Reshaping a nanobody interface on bacterial ferritin

The target was a ferritin from bacteria, possibly a single domain of it, and the starting design was a nanobody of 122 residues. Every structure and change in binding described here was predicted by computer, and none was measured.

Target sequence: MAVAKQKATLDQKAAELFAENINMMVPYYLMASYAYYKQDDPIFSDDFFDAMAKTMLERWDDIEHMHKVYISKNDLQAGTFLGGYPTRVEGALRSLRSGRSKRT

Starting nanobody: QVQLQESGGGLVQAGGSLRLSCAASGTSGRIIFSGWYRQAPGKERELVASIRINGKTYYADSVKGRFTISRDNAKNTVYLQMNSLKPEDTAVYYCAVIIRTRSGSSPGDGYWGQGTQVTVSS

Structure prediction before any mutation:
């Protein structure tokens, strides 16, 4: 019986979003790092997060976002975030988790 | 408060070995990320090796095959075994960790050690 990682993740939805707008990798990396490292409640599978970090590193010059400055290439190489989070990250993450349903 | 104690640095001849240790104290939290970084004079700090709680590791190309990161979760300690040392490995080495506590309200959960000097003579 395979019960690991059965918690619903946002991998597929995020992949579709990033295909349309690669810049969204920045806020999602920050939210995903926060969820994983601070809350122990990840929004992505580990493999998706690592692939995301590698894509961001490979295509860093293509990515533009006001919060890009918070993420270092060292962070992307390690799949971590050692800096201070922008103040909007926690609220954005909360909205992401609760605001996906049009009925709520 | 969280304190990181780095040890194991020093002077060594090229080809030699050193083992760095970084012990976290002052916390009941769990280390969920550990990394070793280094900074040589006039250069930017670079990631050397890291390990996450799920066991995944990273090594910079310049150290692959020579350096090994490991951890002892019971002791809240992370290690860097450095073999076949070269003069270009000379730098101050810093330990960085992310510690998760039960509260989750702590700002800035990344902690840095003060650094330990590694000098590799030719």

Residues are numbered sequentially along each chain, without an antibody numbering scheme.

The nanobody sat against the target using its framework and all three binding loops, CDR1 to CDR3. Its framework residues Tyr37, Leu47 and Trp112, together with Phe33, Tyr58 and Ile98 from the loops, covered the target stretch from Asn74 to Leu82. In CDR2, Arg52 and Lys56 formed salt bridges with target Asp50. CDR3 lay along target residues Tyr36 to Asp40, pairing binder Arg100 with Asp40 and binder Asp109 with Lys38. The target had a Tyr37 of its own, against which binder Ile32 and Ile98 rested.

Each design below was built from, and compared with, the best one up to that point, called the current lead. All mutations were in the binder.

1. Arg52→Phe + Arg100→Phe + Gly110→Lys was predicted to destabilize the complex severely. The arginines had paired with target Asp50 and Asp40, and phenylalanine offers neither their charge nor their hydrogen bonds. The lysine replaced a glycine near the hydrophobic target Leu82. No reliable pose emerged, so the new contacts were unknown, and no single mutation could be blamed.

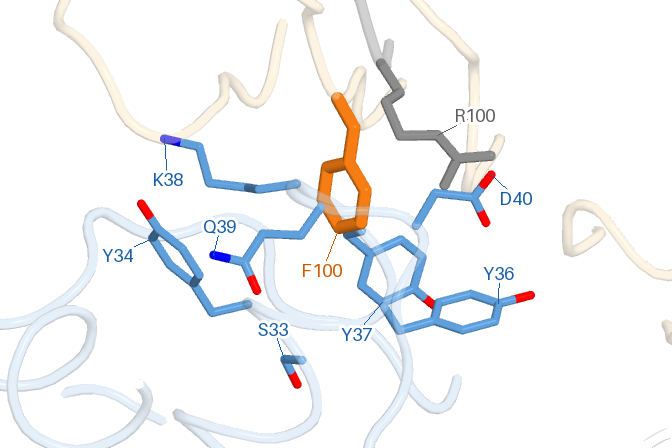
Arg100→Phe laid onto the earlier pose near target Tyr36 and Asp40, with the old side chain in gray, the new one in orange and target residues in blue. These views use one predicted model apiece and draw its polar contacts as dashes; the text follows the consensus of the predictions, so the two can differ.

2. With Gly108→Ala, computed binding went down. This CDR3 position only grazed target Lys38, both before and after, so the contacts did not explain the loss.

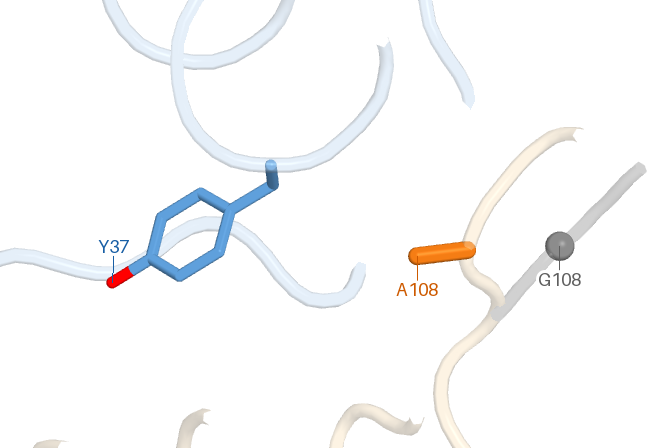
Gly108→Ala beside target Tyr37, with the old binder laid onto the new pose.

3. Ile32→Thr + Phe33→Arg + Arg100→Tyr made predicted affinity fall steeply. In CDR1, Ile32 had leaned on target Tyr37, and Phe33 on target Ala78, Thr80 and Leu82. More polar replacements probably suited these surfaces poorly, while tyrosine could not reproduce the salt bridge to target Asp40. The variant could not be placed with confidence.

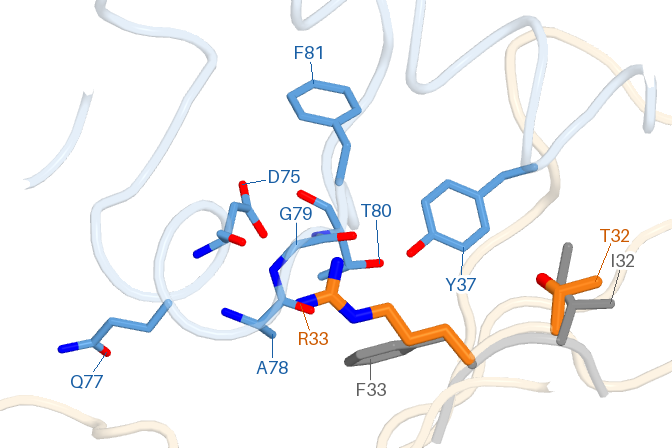
Phe33→Arg and Ile32→Thr laid onto the earlier pose near target Tyr37, Ala78 and Thr80.

4. For Phe33→Ala + Ser106→His + Pro107→Tyr, computed binding went down sharply. Alanine removed the ring that had covered target Ala78, Thr80 and Leu82, and bulky side chains arrived where CDR3 had made a backbone hydrogen bond with target Lys38. Either change could have hurt, but there was no trustworthy pose to inspect.

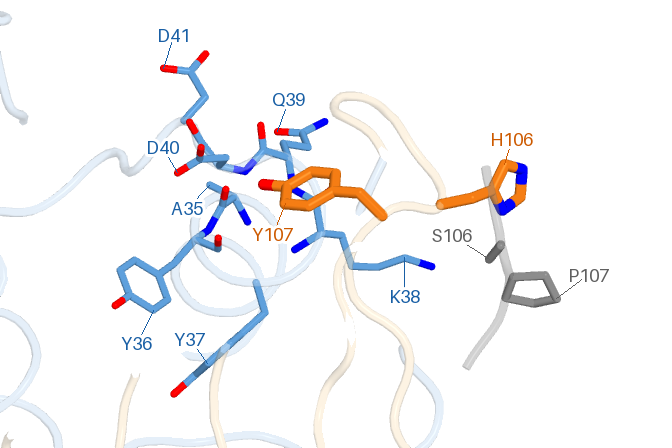
Pro107→Tyr and Ser106→His laid onto the earlier pose along target Ala35 to Asp41.

5. Gly104→Tyr was predicted to destabilize the complex. The glycine had hardly reached target Lys38, whereas the tyrosine packed against it. That added contact did not account for the result, though the loop may have needed glycine's flexibility here.

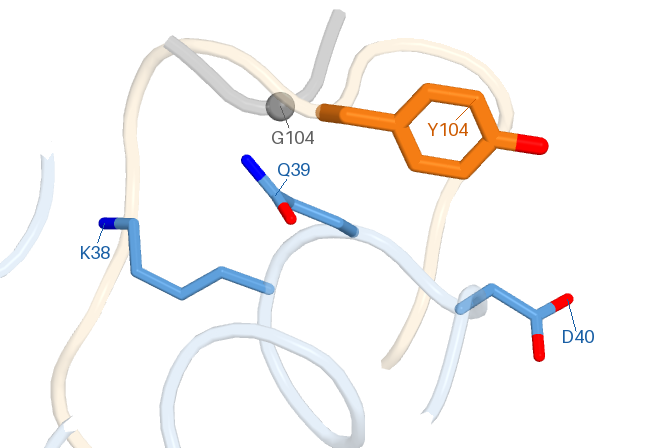
Gly104→Tyr beside target Lys38, Gln39 and Asp40.

6. Arg52→Gln brought a large fall in predicted affinity. Glutamine gave up the salt bridge to target Asp50 and hydrogen-bonded instead to target Tyr37 and the backbone of Gly79, while binder Ala96 gained contact with target Leu82. As a lone mutation, it suggested that neutral hydrogen bonds were a poor substitute for positive charge next to Asp50.

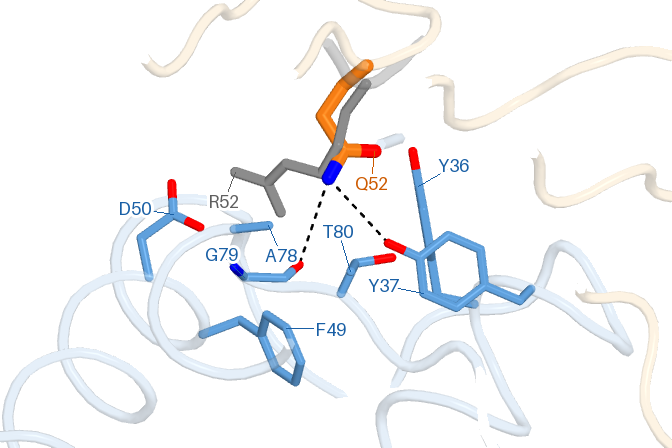
Arg52→Gln among target Tyr37, Asp50 and Gly79.

7. Val97→Leu left computed binding about the same. Valine had only brushed target Leu82, and leucine made no lasting contact, so little seemed to be at stake. The starting design remained the current lead.

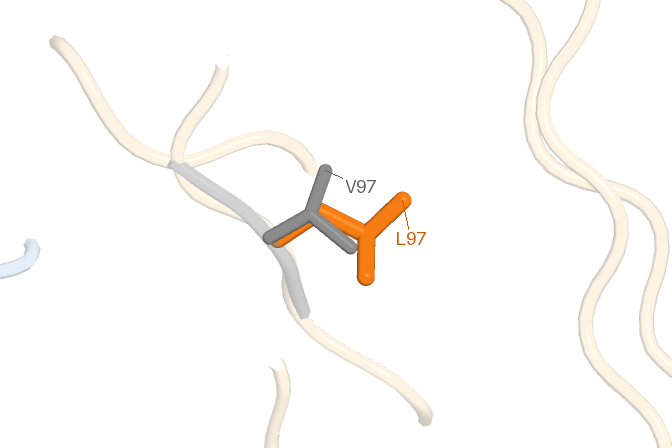
Val97→Leu, with no target residue close enough to be drawn.

8. Pro107→Gly was predicted to stabilize the complex. Proline had scarcely touched target Lys38, but glycine formed a backbone hydrogen bond with it. Proline restricts the backbone and lacks an amide hydrogen, so the swap plausibly let CDR3 settle more comfortably against the target. This design became the current lead.

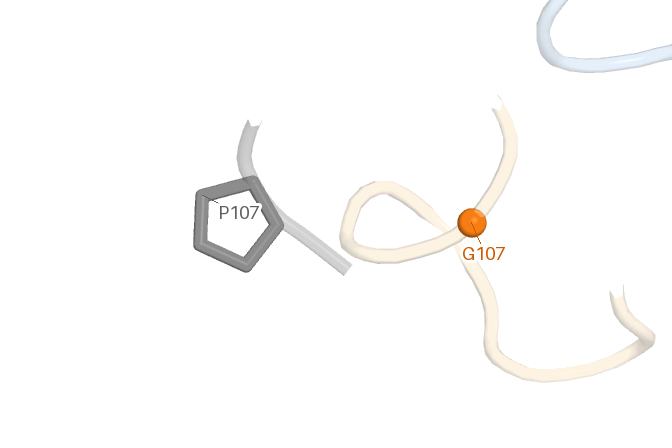
Pro107→Gly, with the old binder laid onto the new pose and no target residue near enough to be drawn.

9. After Tyr58→Asn + Arg100→Lys + Ser105→Asp, predicted affinity fell a long way. Lys100 kept the salt bridge to target Asp40 but lost arginine's hydrogen bond to the backbone of target Tyr36. Asn58 surrendered the packing on target Gln77, and position 105 still only skimmed target Lys38. Elsewhere, binder Gly108 gained a backbone bond to target Tyr37, while binder Asn54, Lys56 and Gly107 lost their links to target Asp46, Asp47 and Lys38, respectively. Keeping the charge at position 100 was not enough to protect this combination.

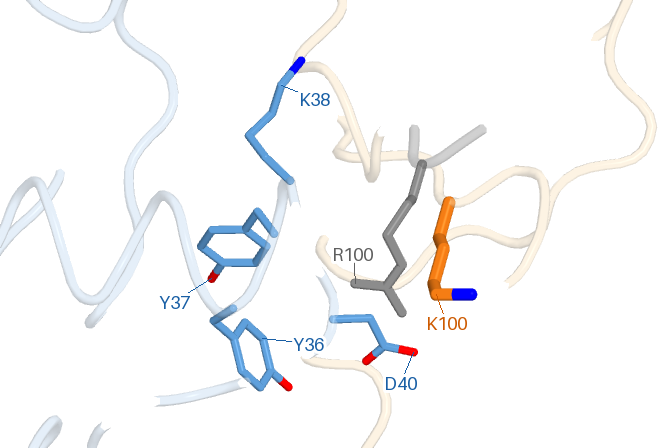
Arg100→Lys beside target Tyr36, Tyr37, Lys38 and Asp40.

10. Asp109→Thr sent computed binding far down. The aspartate had formed a salt bridge with target Lys38, which the neutral threonine barely reached. With nothing else mutated, the lost charge pair was the likeliest cause.

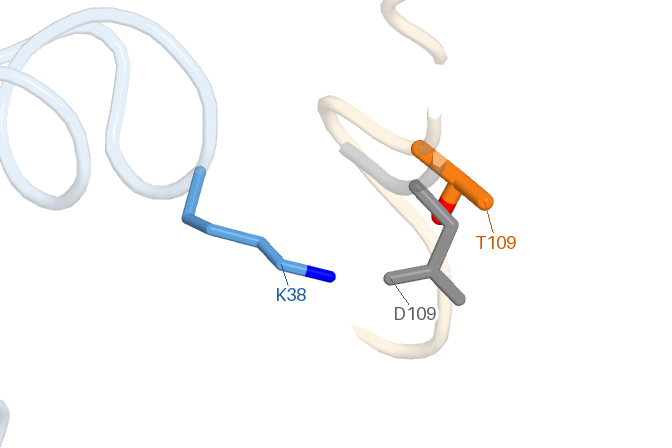
Asp109→Thr beside target Lys38.

11. With Arg52→Lys + Gly108→Ala + Gly110→Pro, predicted affinity rose. Lys52 preserved the salt bridge to target Asp50 and also lay against target Gly79, hydrogen-bonding to its backbone. Ala108 packed against target Tyr37 and bonded to it backbone to backbone, while Pro110 settled onto target Leu82. These gains apparently outweighed the lost hydrogen bonds from binder Asn54 to target Asp46 and binder Gly107 to target Lys38. Gly108→Ala had been unfavorable alone in design 2, so either its effect depended on its neighbors or the other mutations made up for it. All three were carried forward in the new current lead.

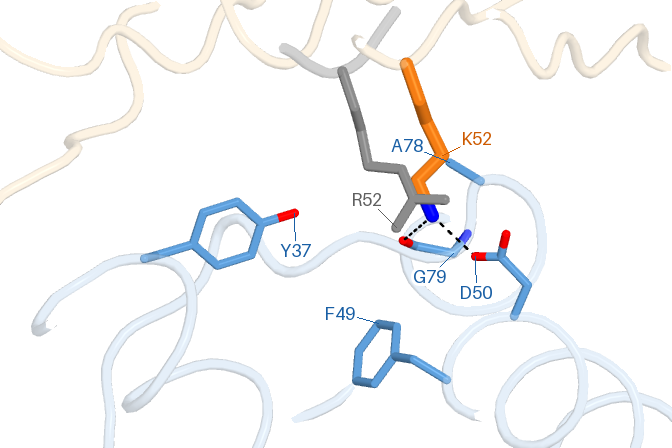
Arg52→Lys among target Tyr37, Asp50 and Gly79.

12. Ile53→Arg was predicted to destabilize the complex greatly. Isoleucine had made only glancing contact with target Tyr36, whereas arginine packed against it, made a backbone hydrogen bond with it and paired with target Asp40. However, binder Leu47 lost its packing on target Asn74, as did binder Ala108 on target Tyr37. The arginine may have shifted the wider interface, or crowded binder Arg100, which already engaged Asp40.

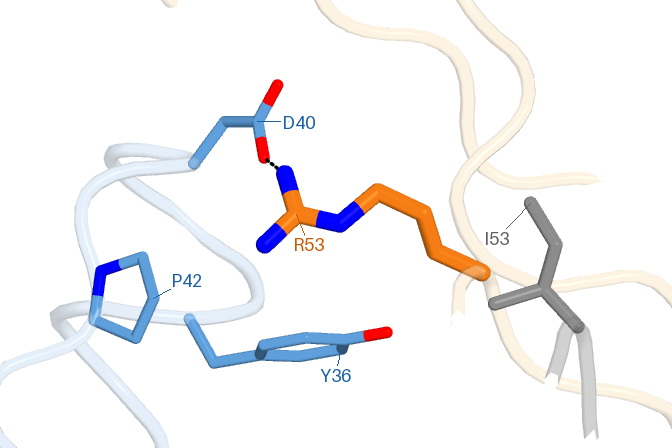
Ile53→Arg near target Tyr36, Asp40 and Pro42.

13. Ile53→Val left predicted affinity essentially unchanged. Both branched hydrophobic side chains only grazed target Tyr36, which fitted a neutral outcome. The mutation was not kept.

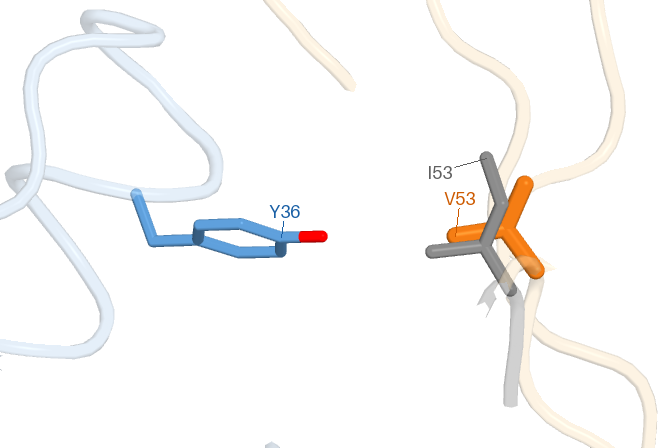
Ile53→Val beside target Tyr36.

14. Under Tyr58→Asn alone, computed binding held steady. The ring's packing on target Gln77 gave way to faint contact with Gln77 and Ala78, and binder Leu47 no longer packed against target Asn74. The ring thus seemed dispensable, which pointed to the other mutations in design 9, although that design had a different background. The current lead kept its tyrosine.

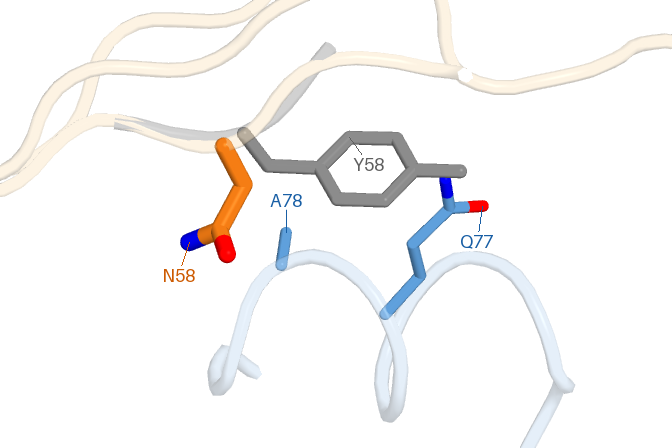
Tyr58→Asn beside target Gln77 and Ala78.

15. Tyr58→Glu + Arg100→Gln + Ala108→Lys caused a steep fall in predicted affinity. Glu58 found a salt bridge with target Lys54. Gln100 lost arginine's bonds to the backbone of target Tyr36 and Tyr37 and hardly reached Asp40, while Lys108 took up contacts with Tyr36 and Asp40. Hydrophobic packing also suffered, as binder Ile32 came off target Tyr37 and binder Phe33 and Pro110 came off target Leu82. The new charge pairs apparently could not repay those losses.

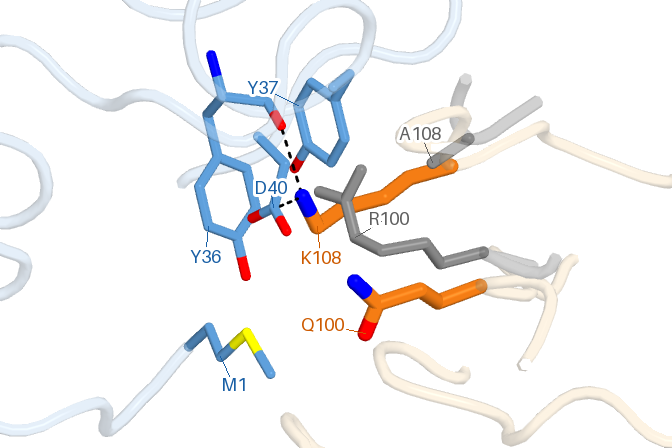
Ala108→Lys and Arg100→Gln near target Tyr36, Tyr37 and Asp40.

16. With Pro110→Leu, computed binding went down. Leucine still rested on target Leu82, but the backbone hydrogen bond between binder Arg45 and target Asn74 disappeared. The larger side chain may have nudged the framework out of position.

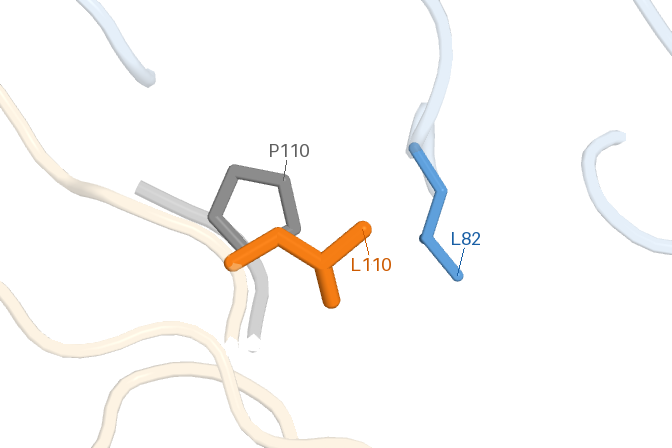
Pro110→Leu beside target Leu82.

17. Ile98→Leu was predicted to destabilize the complex. Both isomers packed against target Tyr37 and Leu82, so the contacts offered no explanation. Isoleucine, which branches closer to the backbone, may simply have fitted the space better.

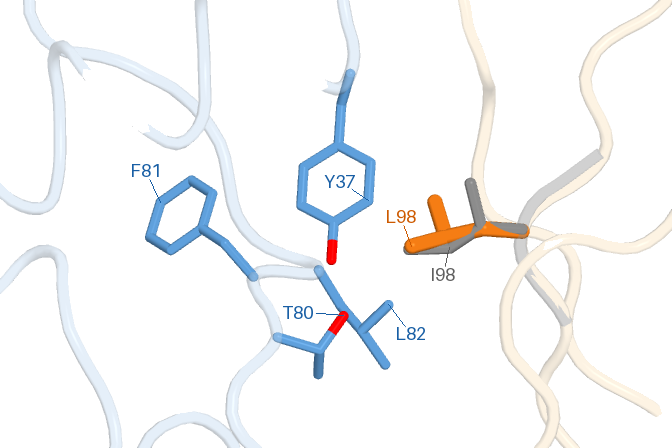
Ile98→Leu among target Tyr37, Thr80, Phe81 and Leu82.

18. Ser34→Gly + Asn54→Arg + Tyr58→Asn made no appreciable difference to predicted affinity. Position 34 had no persistent target contact in either form. Arg54 gained a salt bridge to target Asp46, while packing was again lost between binder position 58 and target Gln77, and between binder Leu47 and target Asn74. Since Tyr58→Asn had been neutral alone, the extra charge pair seemed to add little. None of these mutations was kept.

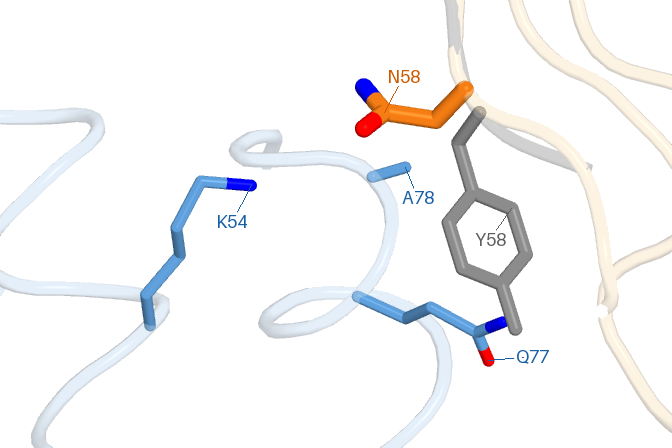
Tyr58→Asn near target Lys54, Gln77 and Ala78.

19. Ser105→Gly left computed binding roughly where it was. Neither residue made a sustained contact with the target, and the current lead stayed in place.

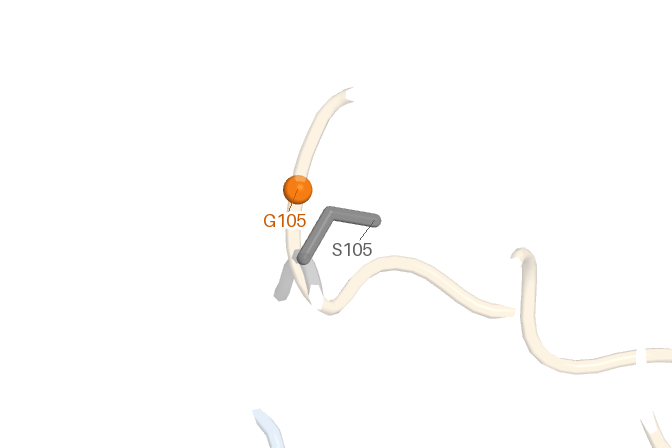
Ser105→Gly, with no target residue within drawing distance.

The best overall was design 11, which carried Arg52→Lys + Pro107→Gly + Gly108→Ala + Gly110→Pro relative to the start. Its predicted affinity was far higher than that of the starting nanobody, and its interface was modelled with confidence.

Final nanobody: QVQLQESGGGLVQAGGSLRLSCAASGTSGRIIFSGWYRQAPGKERELVASIKINGKTYYADSVKGRFTISRDNAKNTVYLQMNSLKPEDTAVYYCAVIIRTRSGSSGADPYWGQGTQVTVSS

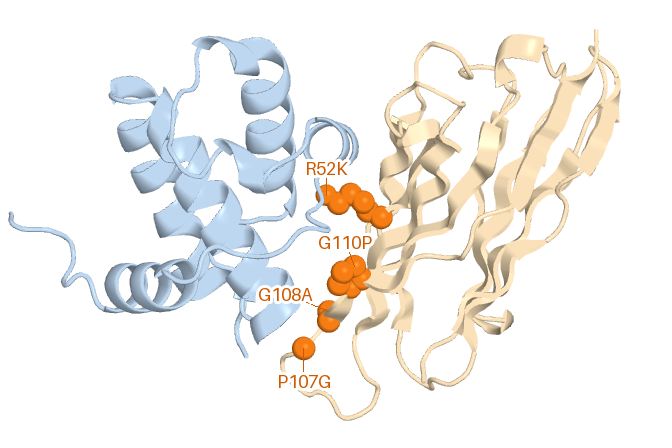
The whole final complex, with the target in pale blue, the binder in pale orange and the side chains that differ from the start as orange spheres.

The predictions favored a binder that matched the target's charges at specific places. Binder position 52 needed a positive side chain facing target Asp50, supported by binder Lys56 near target Asp47 and Asp50. Binder position 109 needed its aspartate opposite target Lys38. Arginine looked best at binder position 100, where it engaged both target Asp40 and the nearby backbone. Every design that replaced it fared much worse, although each carried other mutations too.

They also favored close hydrophobic packing around target Tyr37, Ala78 and Leu82, supplied by binder Ile32, Phe33, Ile98 and Pro110 along with framework Tyr37, Leu47 and Trp112. In CDR3, the preferred arrangement was glycine at 107 with alanine at 108 and proline at 110, the latter two supported as part of a set with Lys52. Binder positions 58, 97 and 105 tolerated the single swaps tried, and position 53 accepted valine.

The changes to avoid, by these predictions, were neutralizing the key salt bridges, putting tyrosine at binder position 104 or arginine at 53, and substituting leucine at 98 or 110. Stripping the hydrophobic side chains from CDR1 also looked risky. Extra salt bridges brought no predicted gain in the designs where existing packing was lost alongside them.